# A nanobody against an Acetobacteraceae aryl-sulfate sulfotransferase

The target, aryl-sulfate sulfotransferase from an Acetobacteraceae bacterium, possibly as a single domain: MPFSKKKGGNASHLQKRSLSISGHATSIALEKEFWDILESAAQRKKIALSKFISNIDSHQREGRPLTSTLRLKALEEAFLSANKHTSLGKYES

The starting nanobody: QVQLQESGGGLVQAGGSLRLSCAASGNTSSIFAMGWYRQAPGKEREFVAAIYYGGDAVYADSVKGRFTISRDNAKNTVYLQMNSLKPEDTAVYYCASDFGRYWGQGTQVTVSS

Structure prediction before any mutation:
Amino acid sequence: MPFSKKKGGNASHLQKRSLSISGHATSIALEKEFWDILESAAQRKKIALSKFISNIDSHQREGRPLTSTLRLKALEEAFLSANKHTSLGKYES
Amino acid sequence: QVQLQESGGGLVQAGGSLRLSCAASGNTSSIFAMGWYRQAPGKEREFVAAIYYGGDAVYADSVKGRFTISRDNAKNTVYLQMNSLKPEDTAVYYCASDFGRYWGQGTQVTVSS
Repeated sequence: MPFSKKKGGNASHLQKRSLSISGHATSIALEKEFWDILESAAQRKKIALSKFISNIDSHQREGRPLTSTLRLKALEEAFLSANKHTSLGKYES
Repeated sequence: QVQLQESGGGLVQAGGSLRLSCAASGNTSSIFAMGWYRQAPGKEREFVAAIYYGGDAVYADSVKGRFTISRDNAKNTVYLQMNSLKPEDTAVYYCASDFGRYWGQGTQVTVSS
């Protein structure tokens, strides 16, 4: 498999977390890489991960699963952040 | 490590189509996501599209509805199908993996009016 997680559809690579989302305990399963991205984004905004996810959940379109929305948000955040990282930091030791 | 090789760039008339390819080699089992950026002369590089191994994709607003990113796991290759091309799409297109950890050399796309 050219990407990580060589067995497509295999849930063994998902990490399940229970978070308080808008006052309710909610169980969310995402790949570790997406959890890492979401945590980094929340840290940059200086808010708790559960608050960051609650904000995303409150603005998501009706009918879309929260996990799908979180993956799309994480992917977008990571590639936009990567674009910024290549500006001046390569050799500013 | 990972090497990325873009192909498929060229000259095309406005309204036309091109398909870019990005082939990954090396330690490809570690790649989680791949994407495309572009840079026009005198402009900052901008994000175009990205896809993770599970198939979800995101697009810049400027290309939504015209560009489609896809993957072929057996070939370690990601494609960018570019339809309804405009002169404003003229740029060097760069493939990147894992959020900018690895980059290709770029392929020129030129859209003539």

The site is mostly helical, comprising target E33, F34 and I37 and a stretch from R71 to T86, with E31 on a strand. It mixes hydrophobic side chains, such as L72, L75 and F79, with charged and polar ones. Numbering is sequential along each chain and follows no antibody scheme.

Every structure and every gain or loss in binding is a computed prediction, unconfirmed by measurement. Each trial alters the best design so far, and its changes are kept only if predicted to improve on it.

Trial 1. Y52F and Y53S alter the binder's CDR2. Y52 lies against target F34, R71 and L75 and hydrogen-bonds to R71; Y53 meets target F3, S4 and E31 and hydrogen-bonds to E31. The predicted affinity trails that of the starting design. The variant cannot be placed reliably, so the cause is uncertain, although the changes remove one hydroxyl and pull the other back.

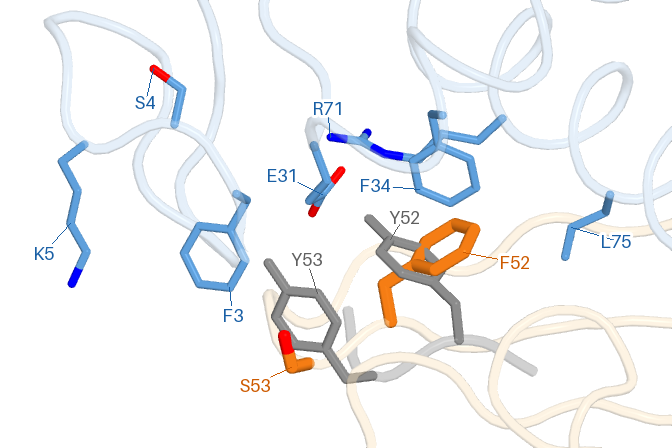
Y52F and Y53S near target F3, E31, F34, R71 and L75, with old side chains gray, new ones orange and target residues blue. In every panel, a dashed line is a polar contact in that particular model; the description keeps to bonds found in a majority of the models.

Trial 2. Y52F now accompanies S29F, in CDR1, where the serine only grazes target M1 and S4. Incorporating the pair is expected to reduce affinity. No dependable binding geometry emerges. Two setbacks now share Y52F, but neither isolates it.

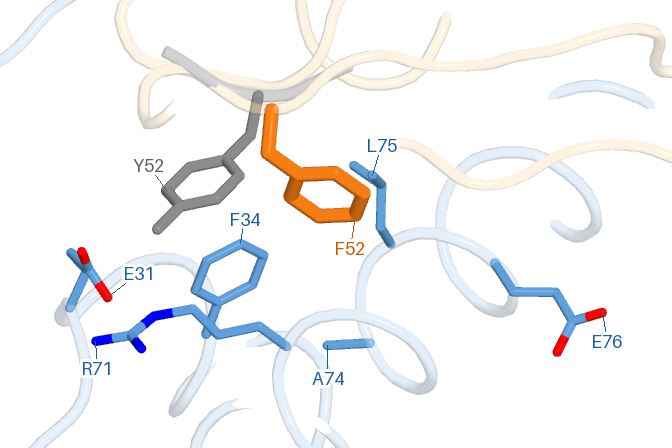
Y52F beside target F34, R71 and L75, with the variant laid onto the earlier design's pose.

Trial 3. F32M replaces a CDR1 ring resting on target E31, E33 and F34, while G100R enlarges a CDR3 residue that brushes target A82. The computed verdict is detrimental. M32 retains only E31. R100 presses against A82, binder F99 reaches target F34, and a backbone hydrogen bond to target N83 passes from binder R45 to F47. These gains apparently fail to repay the ring's lost contacts.

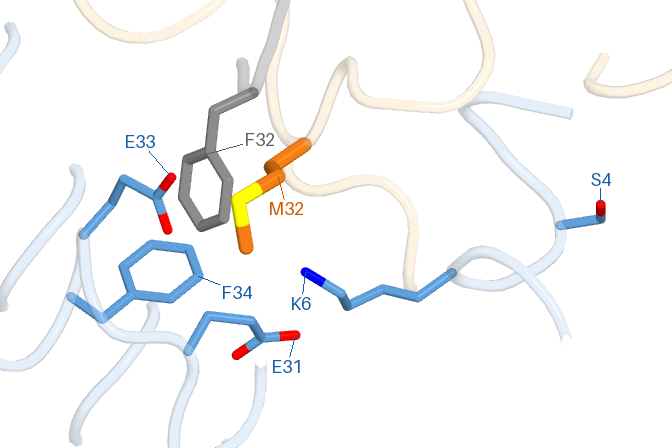
F32M with target E31, E33 and F34.

Trial 4. Y52E exchanges the tyrosine on target F34, R71 and L75 for an acid, and A57V enlarges a CDR2 residue at the edge of target L72 and L75. In short, binding is predicted to be much worse. The model settles on no trustworthy arrangement. Glutamate could in principle pair with R71, but a charge may be poorly tolerated beside F34 and L75.

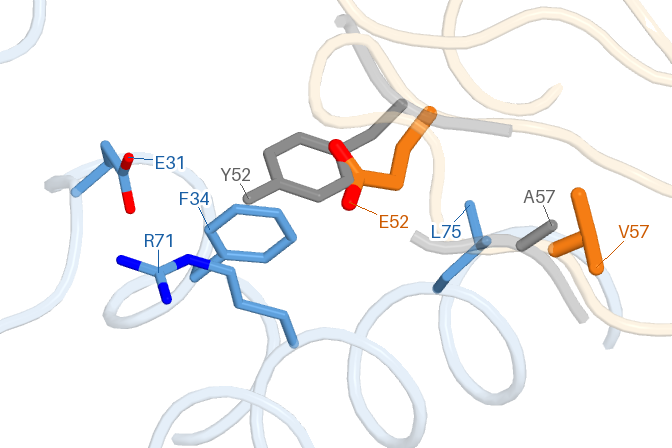
Y52E and A57V with target F34, R71 and L75.

Trial 5. F32P removes the ring from target E31, E33 and F34, and D56Y replaces a CDR2 aspartate touching target L72. If these changes go ahead, the best design so far is predicted to remain the better binder by a wide margin. The variant's placement is unresolved. Proline offers less surface and constrains the backbone, which may disturb CDR1.

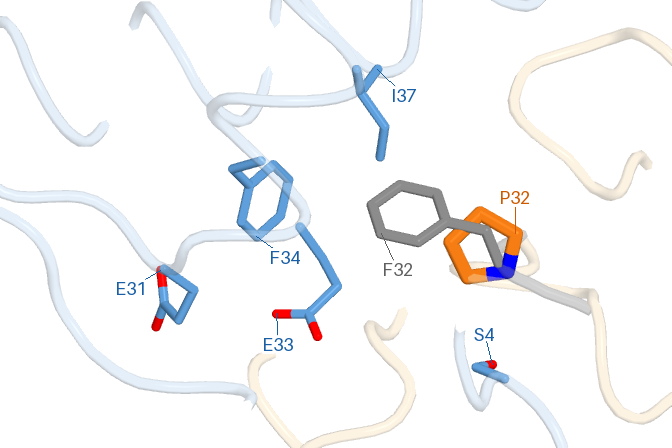
F32P with target E31, E33, F34 and I37.

Trial 6. Y53F strips the hydroxyl from the tyrosine bonded to target E31, and V58F enlarges the CDR2 valine on target L72 and L75. The modelled affinity falls short of that of the best design so far. With no reliable complex to inspect, a lost polar partner for E31 and crowding at the leucines both remain possible.

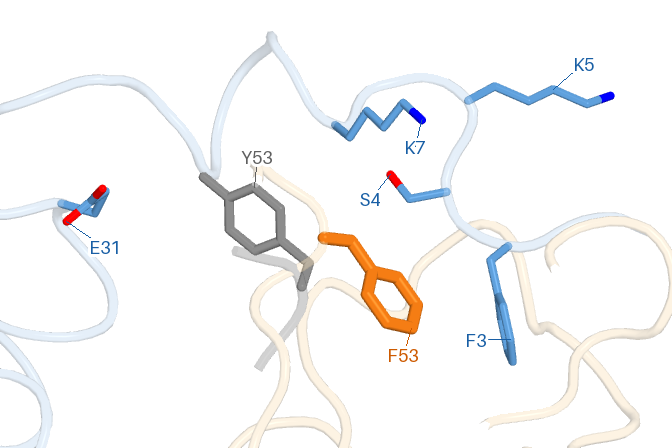
Y53F with target F3, S4 and E31.

Trial 7. I31L reshapes a CDR1 side chain lying on target F3, and F32H puts a smaller, polar ring in place of the one on target E31, E33 and F34. Together they are predicted to lower affinity. The new contacts cannot be established, though histidine is plausibly a poorer partner for hydrophobic F34.

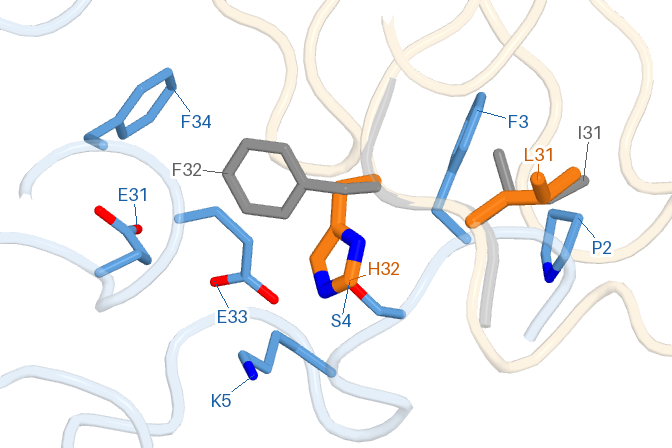
F32H and I31L near target F3, E31, E33 and F34, with the variant laid onto the earlier design's pose.

Trial 8. M34W enlarges a CDR1 residue contacting target F3, and I51D charges a CDR2 residue that skims target L75. The prediction judges this variant unfavorable, and yields no clear binding mode. Both positions usually face a nanobody's core, so extra bulk or a buried charge could unsettle the binder itself.

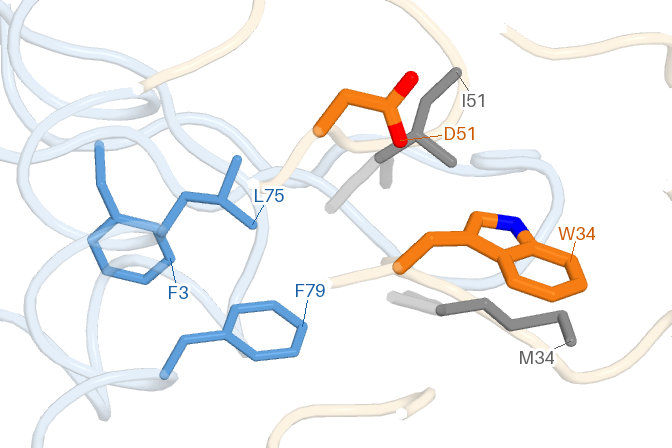
M34W and I51D with target F3, L75 and F79.

Trial 9. Y52S and Y53R replace both CDR2 tyrosines, the first on target F34, R71 and L75, the second on target F3, S4 and E31. The predicted result is much better binding, and both changes are carried forward. The binder shifts: S52 sits against L75, and R53 forms a salt bridge with target E33. Binder D56 moves from target L72 to R71, while binder I31 and M34 release target F3. A small residue at 52 may let the loop settle where arginine reaches E33, though the two contributions cannot be separated. Evidently the tyrosine hydrogen bonds are dispensable in this arrangement.

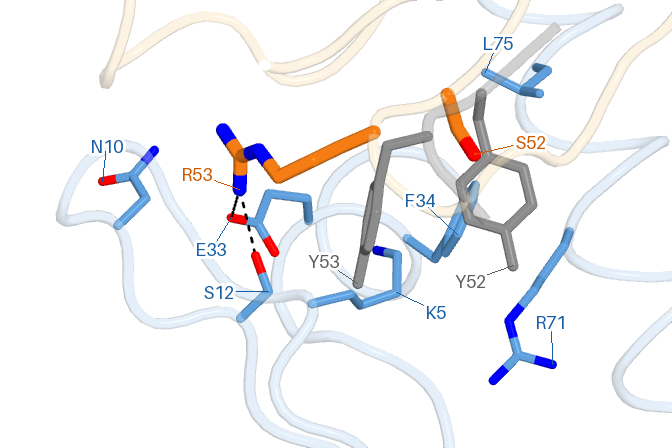
Y52S and Y53R with target E33, F34, R71 and L75.

Trial 10. F32I replaces the ring that now lies on target E33 and F34, and S52N enlarges the serine against target L75. With these changes, the best design so far is expected to bind far better than the variant. No convincing complex results. Isoleucine may cover F34 poorly, or the amide may fit badly beside L75.

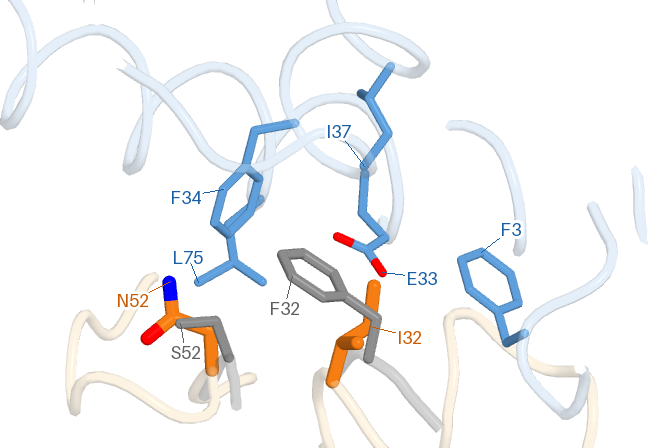
F32I and S52N with target E33, F34, I37 and L75.

Trial 11. F32V shrinks the side chain on target E33 and F34, and R53T removes the arginine paired with E33. The computed affinity is below that of the best design so far. In a shifted pose, V32 still meets target E31, E33 and F34, but T53 only brushes E31. Binder A33 leaves target F79, and binder Y37 loses its hydrogen bond to the F79 backbone. Losing the salt bridge may thus loosen distant contacts too.

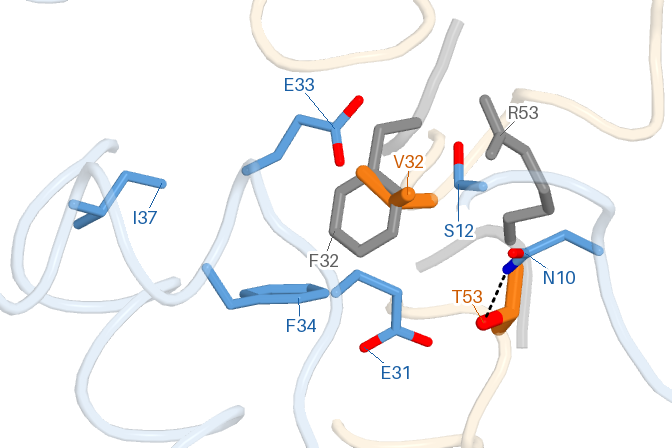
F32V and R53T with target E31, E33 and F34.

Trial 12. F32L substitutes an aliphatic group for the ring on target E33 and F34, and D56K reverses the charge beside target R71. Adopting both is predicted to cut affinity sharply. The binder docks differently, with L32 on target L72 and K56 against target F79, salt-bridged to target E76. Repulsion from R71 may encourage the move, and the new ion pair apparently cannot compensate.

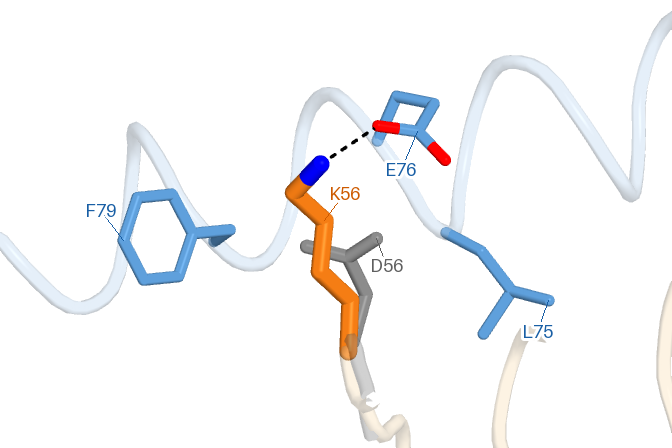
D56K with target L75, E76 and F79, with the old binder laid onto the new pose.

Trial 13. R53F replaces the salt-bridge partner of target E33, and G54A adds a methyl group at a CDR2 position without steady target contact. The modelled effect is detrimental. The pose shifts, F53 lies against target N10 and E31, and A54 stays unengaged. Aromatic contact seems a poor exchange for charge pairing.

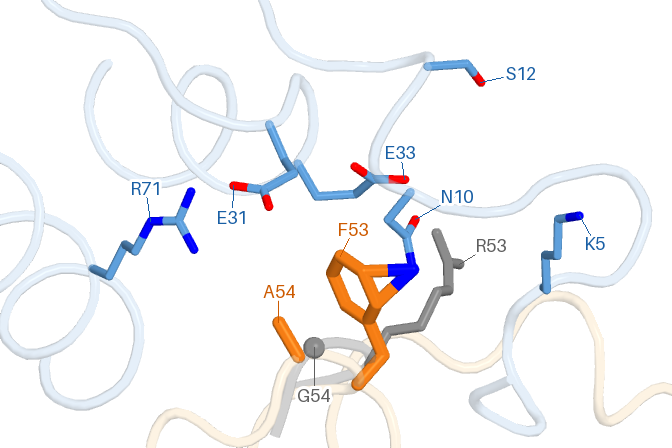
R53F and G54A with target N10, E31 and E33.

Trial 14. F32M returns at the position on target E33 and F34, this time with G100A, at the fringe of target A82. Put briefly, binding is predicted to be far weaker. The variant has no well-defined position on the target. As in trial 3, both the ring and the glycine's backbone freedom are lost, and either could matter.

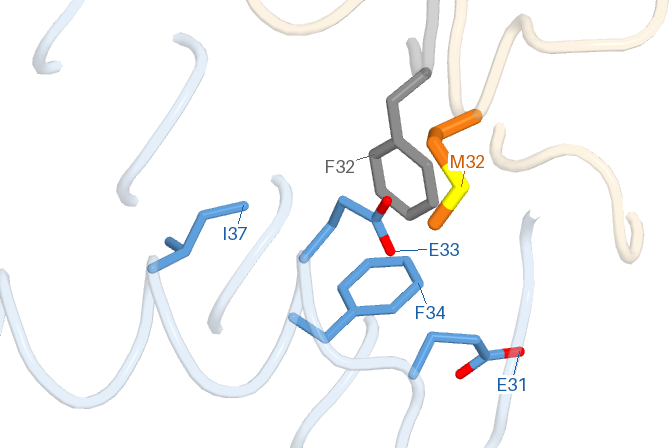
F32M with target E31, E33, F34 and I37.

Trial 15. R53N removes the charge facing target E33, and A57F enlarges an alanine that grazes target L72. If both are made, the best design so far should, by prediction, remain the stronger binder. The pose shifts, N53 merely skims target K6, G8 and G9, and F57 makes only glancing contact with target L72 and L75. Little appears to replace the salt bridge.

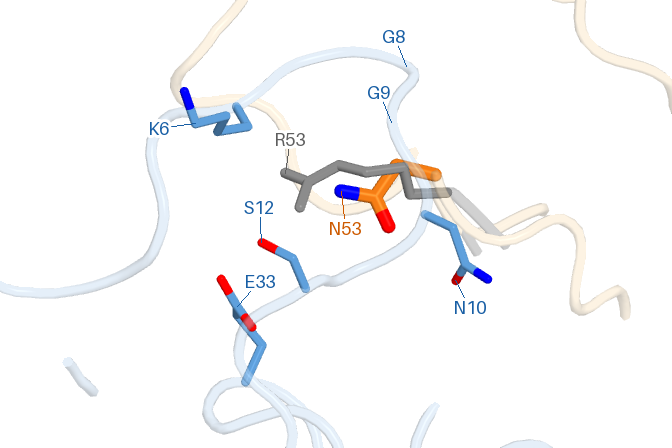
R53N with target K6, G8, G9 and E33.

Trial 16. F99T and R101D alter CDR3, where F99 rests on target I37, A78 and F79 and R101 has no steady contact. The predicted affinity exceeds that of the best design so far, and both changes are kept. T99 lightly touches target A82 and H85, and D101 grazes H85. As the pose shifts, binder D98 comes against target F79 and binder F47 leaves target L80. These contacts do not readily explain the gain, though a smaller residue at 99 may let the loop reseat.

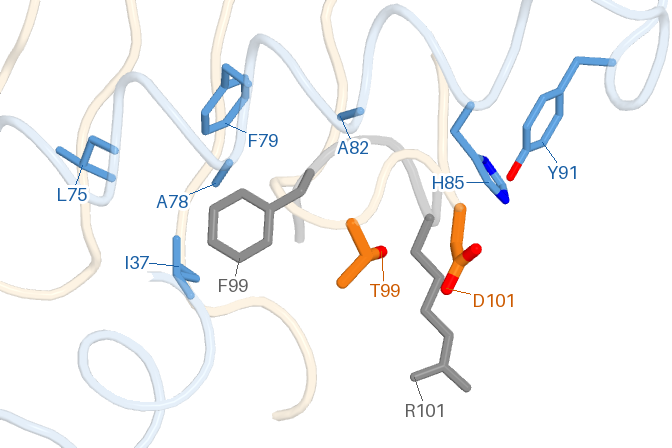
F99T and R101D with target I37, A78, F79, A82 and H85.

Trial 17. F32R puts a charge in place of the ring, which now spans target E33, F34 and I37. S97G trims a CDR3 serine at the margin of target F79 and A82. The pair is expected to reduce affinity greatly. R32 meets target E33, D36 and I37 but loses F34, while G97 only skims F79. Acidic neighbors seem insufficient to offset the lost aromatic contact, and glycine may also loosen CDR3.

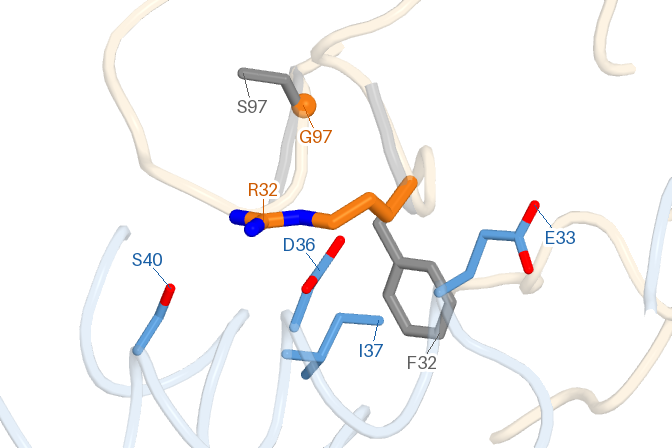
F32R and S97G with target E33, D36 and I37, with the old binder laid onto the new pose.

Trial 18. R53E reverses the charge paired with target E33, and Y102E replaces a CDR3 tyrosine with no lasting target contact. The computed verdict is strongly detrimental. E53 ends up loosely beside target K7, G9 and N10, plausibly repelled by E33, and E102 remains unengaged. The shifted binder gains hydrophobic contacts through F32 and Y37, but R45 loses its backbone hydrogen bond to target N83 and D98 leaves target F79.

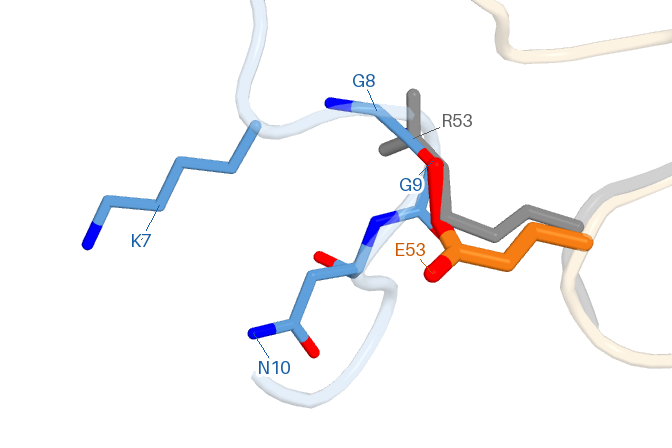
R53E with target K7, G9 and N10, with the old binder laid onto the new pose.

Trial 19. A57T enlarges the alanine bordering target L72 and L75, and D98T neutralizes the CDR3 aspartate against target F79. In brief, much poorer binding is expected. T57 remains peripheral, T98 meets target A78 and F79, and a shift brings binder M34 and V78 onto target F3 and binder R53 onto target P2. These added contacts leave the decline unexplained; the aspartate may help shape its loop.

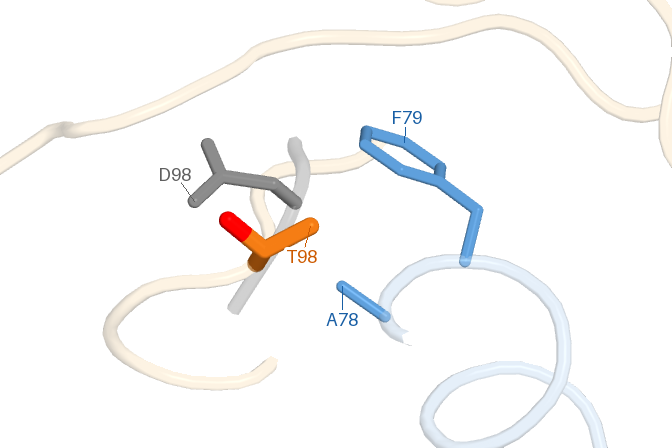
D98T with target A78 and F79.

The best design overall carries Y52S, Y53R, F99T and R101D, and is predicted to bind far better than the start, with a confidently modelled interface: QVQLQESGGGLVQAGGSLRLSCAASGNTSSIFAMGWYRQAPGKEREFVAAISRGGDAVYADSVKGRFTISRDNAKNTVYLQMNSLKPEDTAVYYCASDTGDYWGQGTQVTVSS

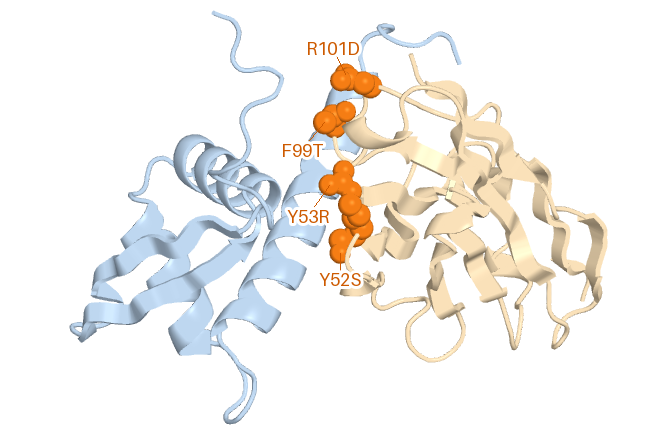
The final complex, with the target pale blue, the binder pale orange and side chains that differ from the start as orange spheres.

The predictions favor a binder that surrounds target F79, here with A33, Y37, F47, A50 and D98, and that covers target L72 and L75 with modest side chains such as V58 and S52. Framework hydrogen bonds, from binder Y37 to the F79 backbone and from binder R45 to target N83, support this hydrophobic center, although neither position is varied.

Around target E33 and F34, the predictions favor arginine at binder position 53 for the salt bridge and phenylalanine at 32, which also reaches target I37. Every variant replacing either fares worse, though always with a second change. In CDR3, they favor threonine at 99 together with aspartate at 101. They argue against an acid at 52 or 53, lysine at 56 beside target R71, and enlarging A57, and against assuming that more contacts mean higher predicted affinity.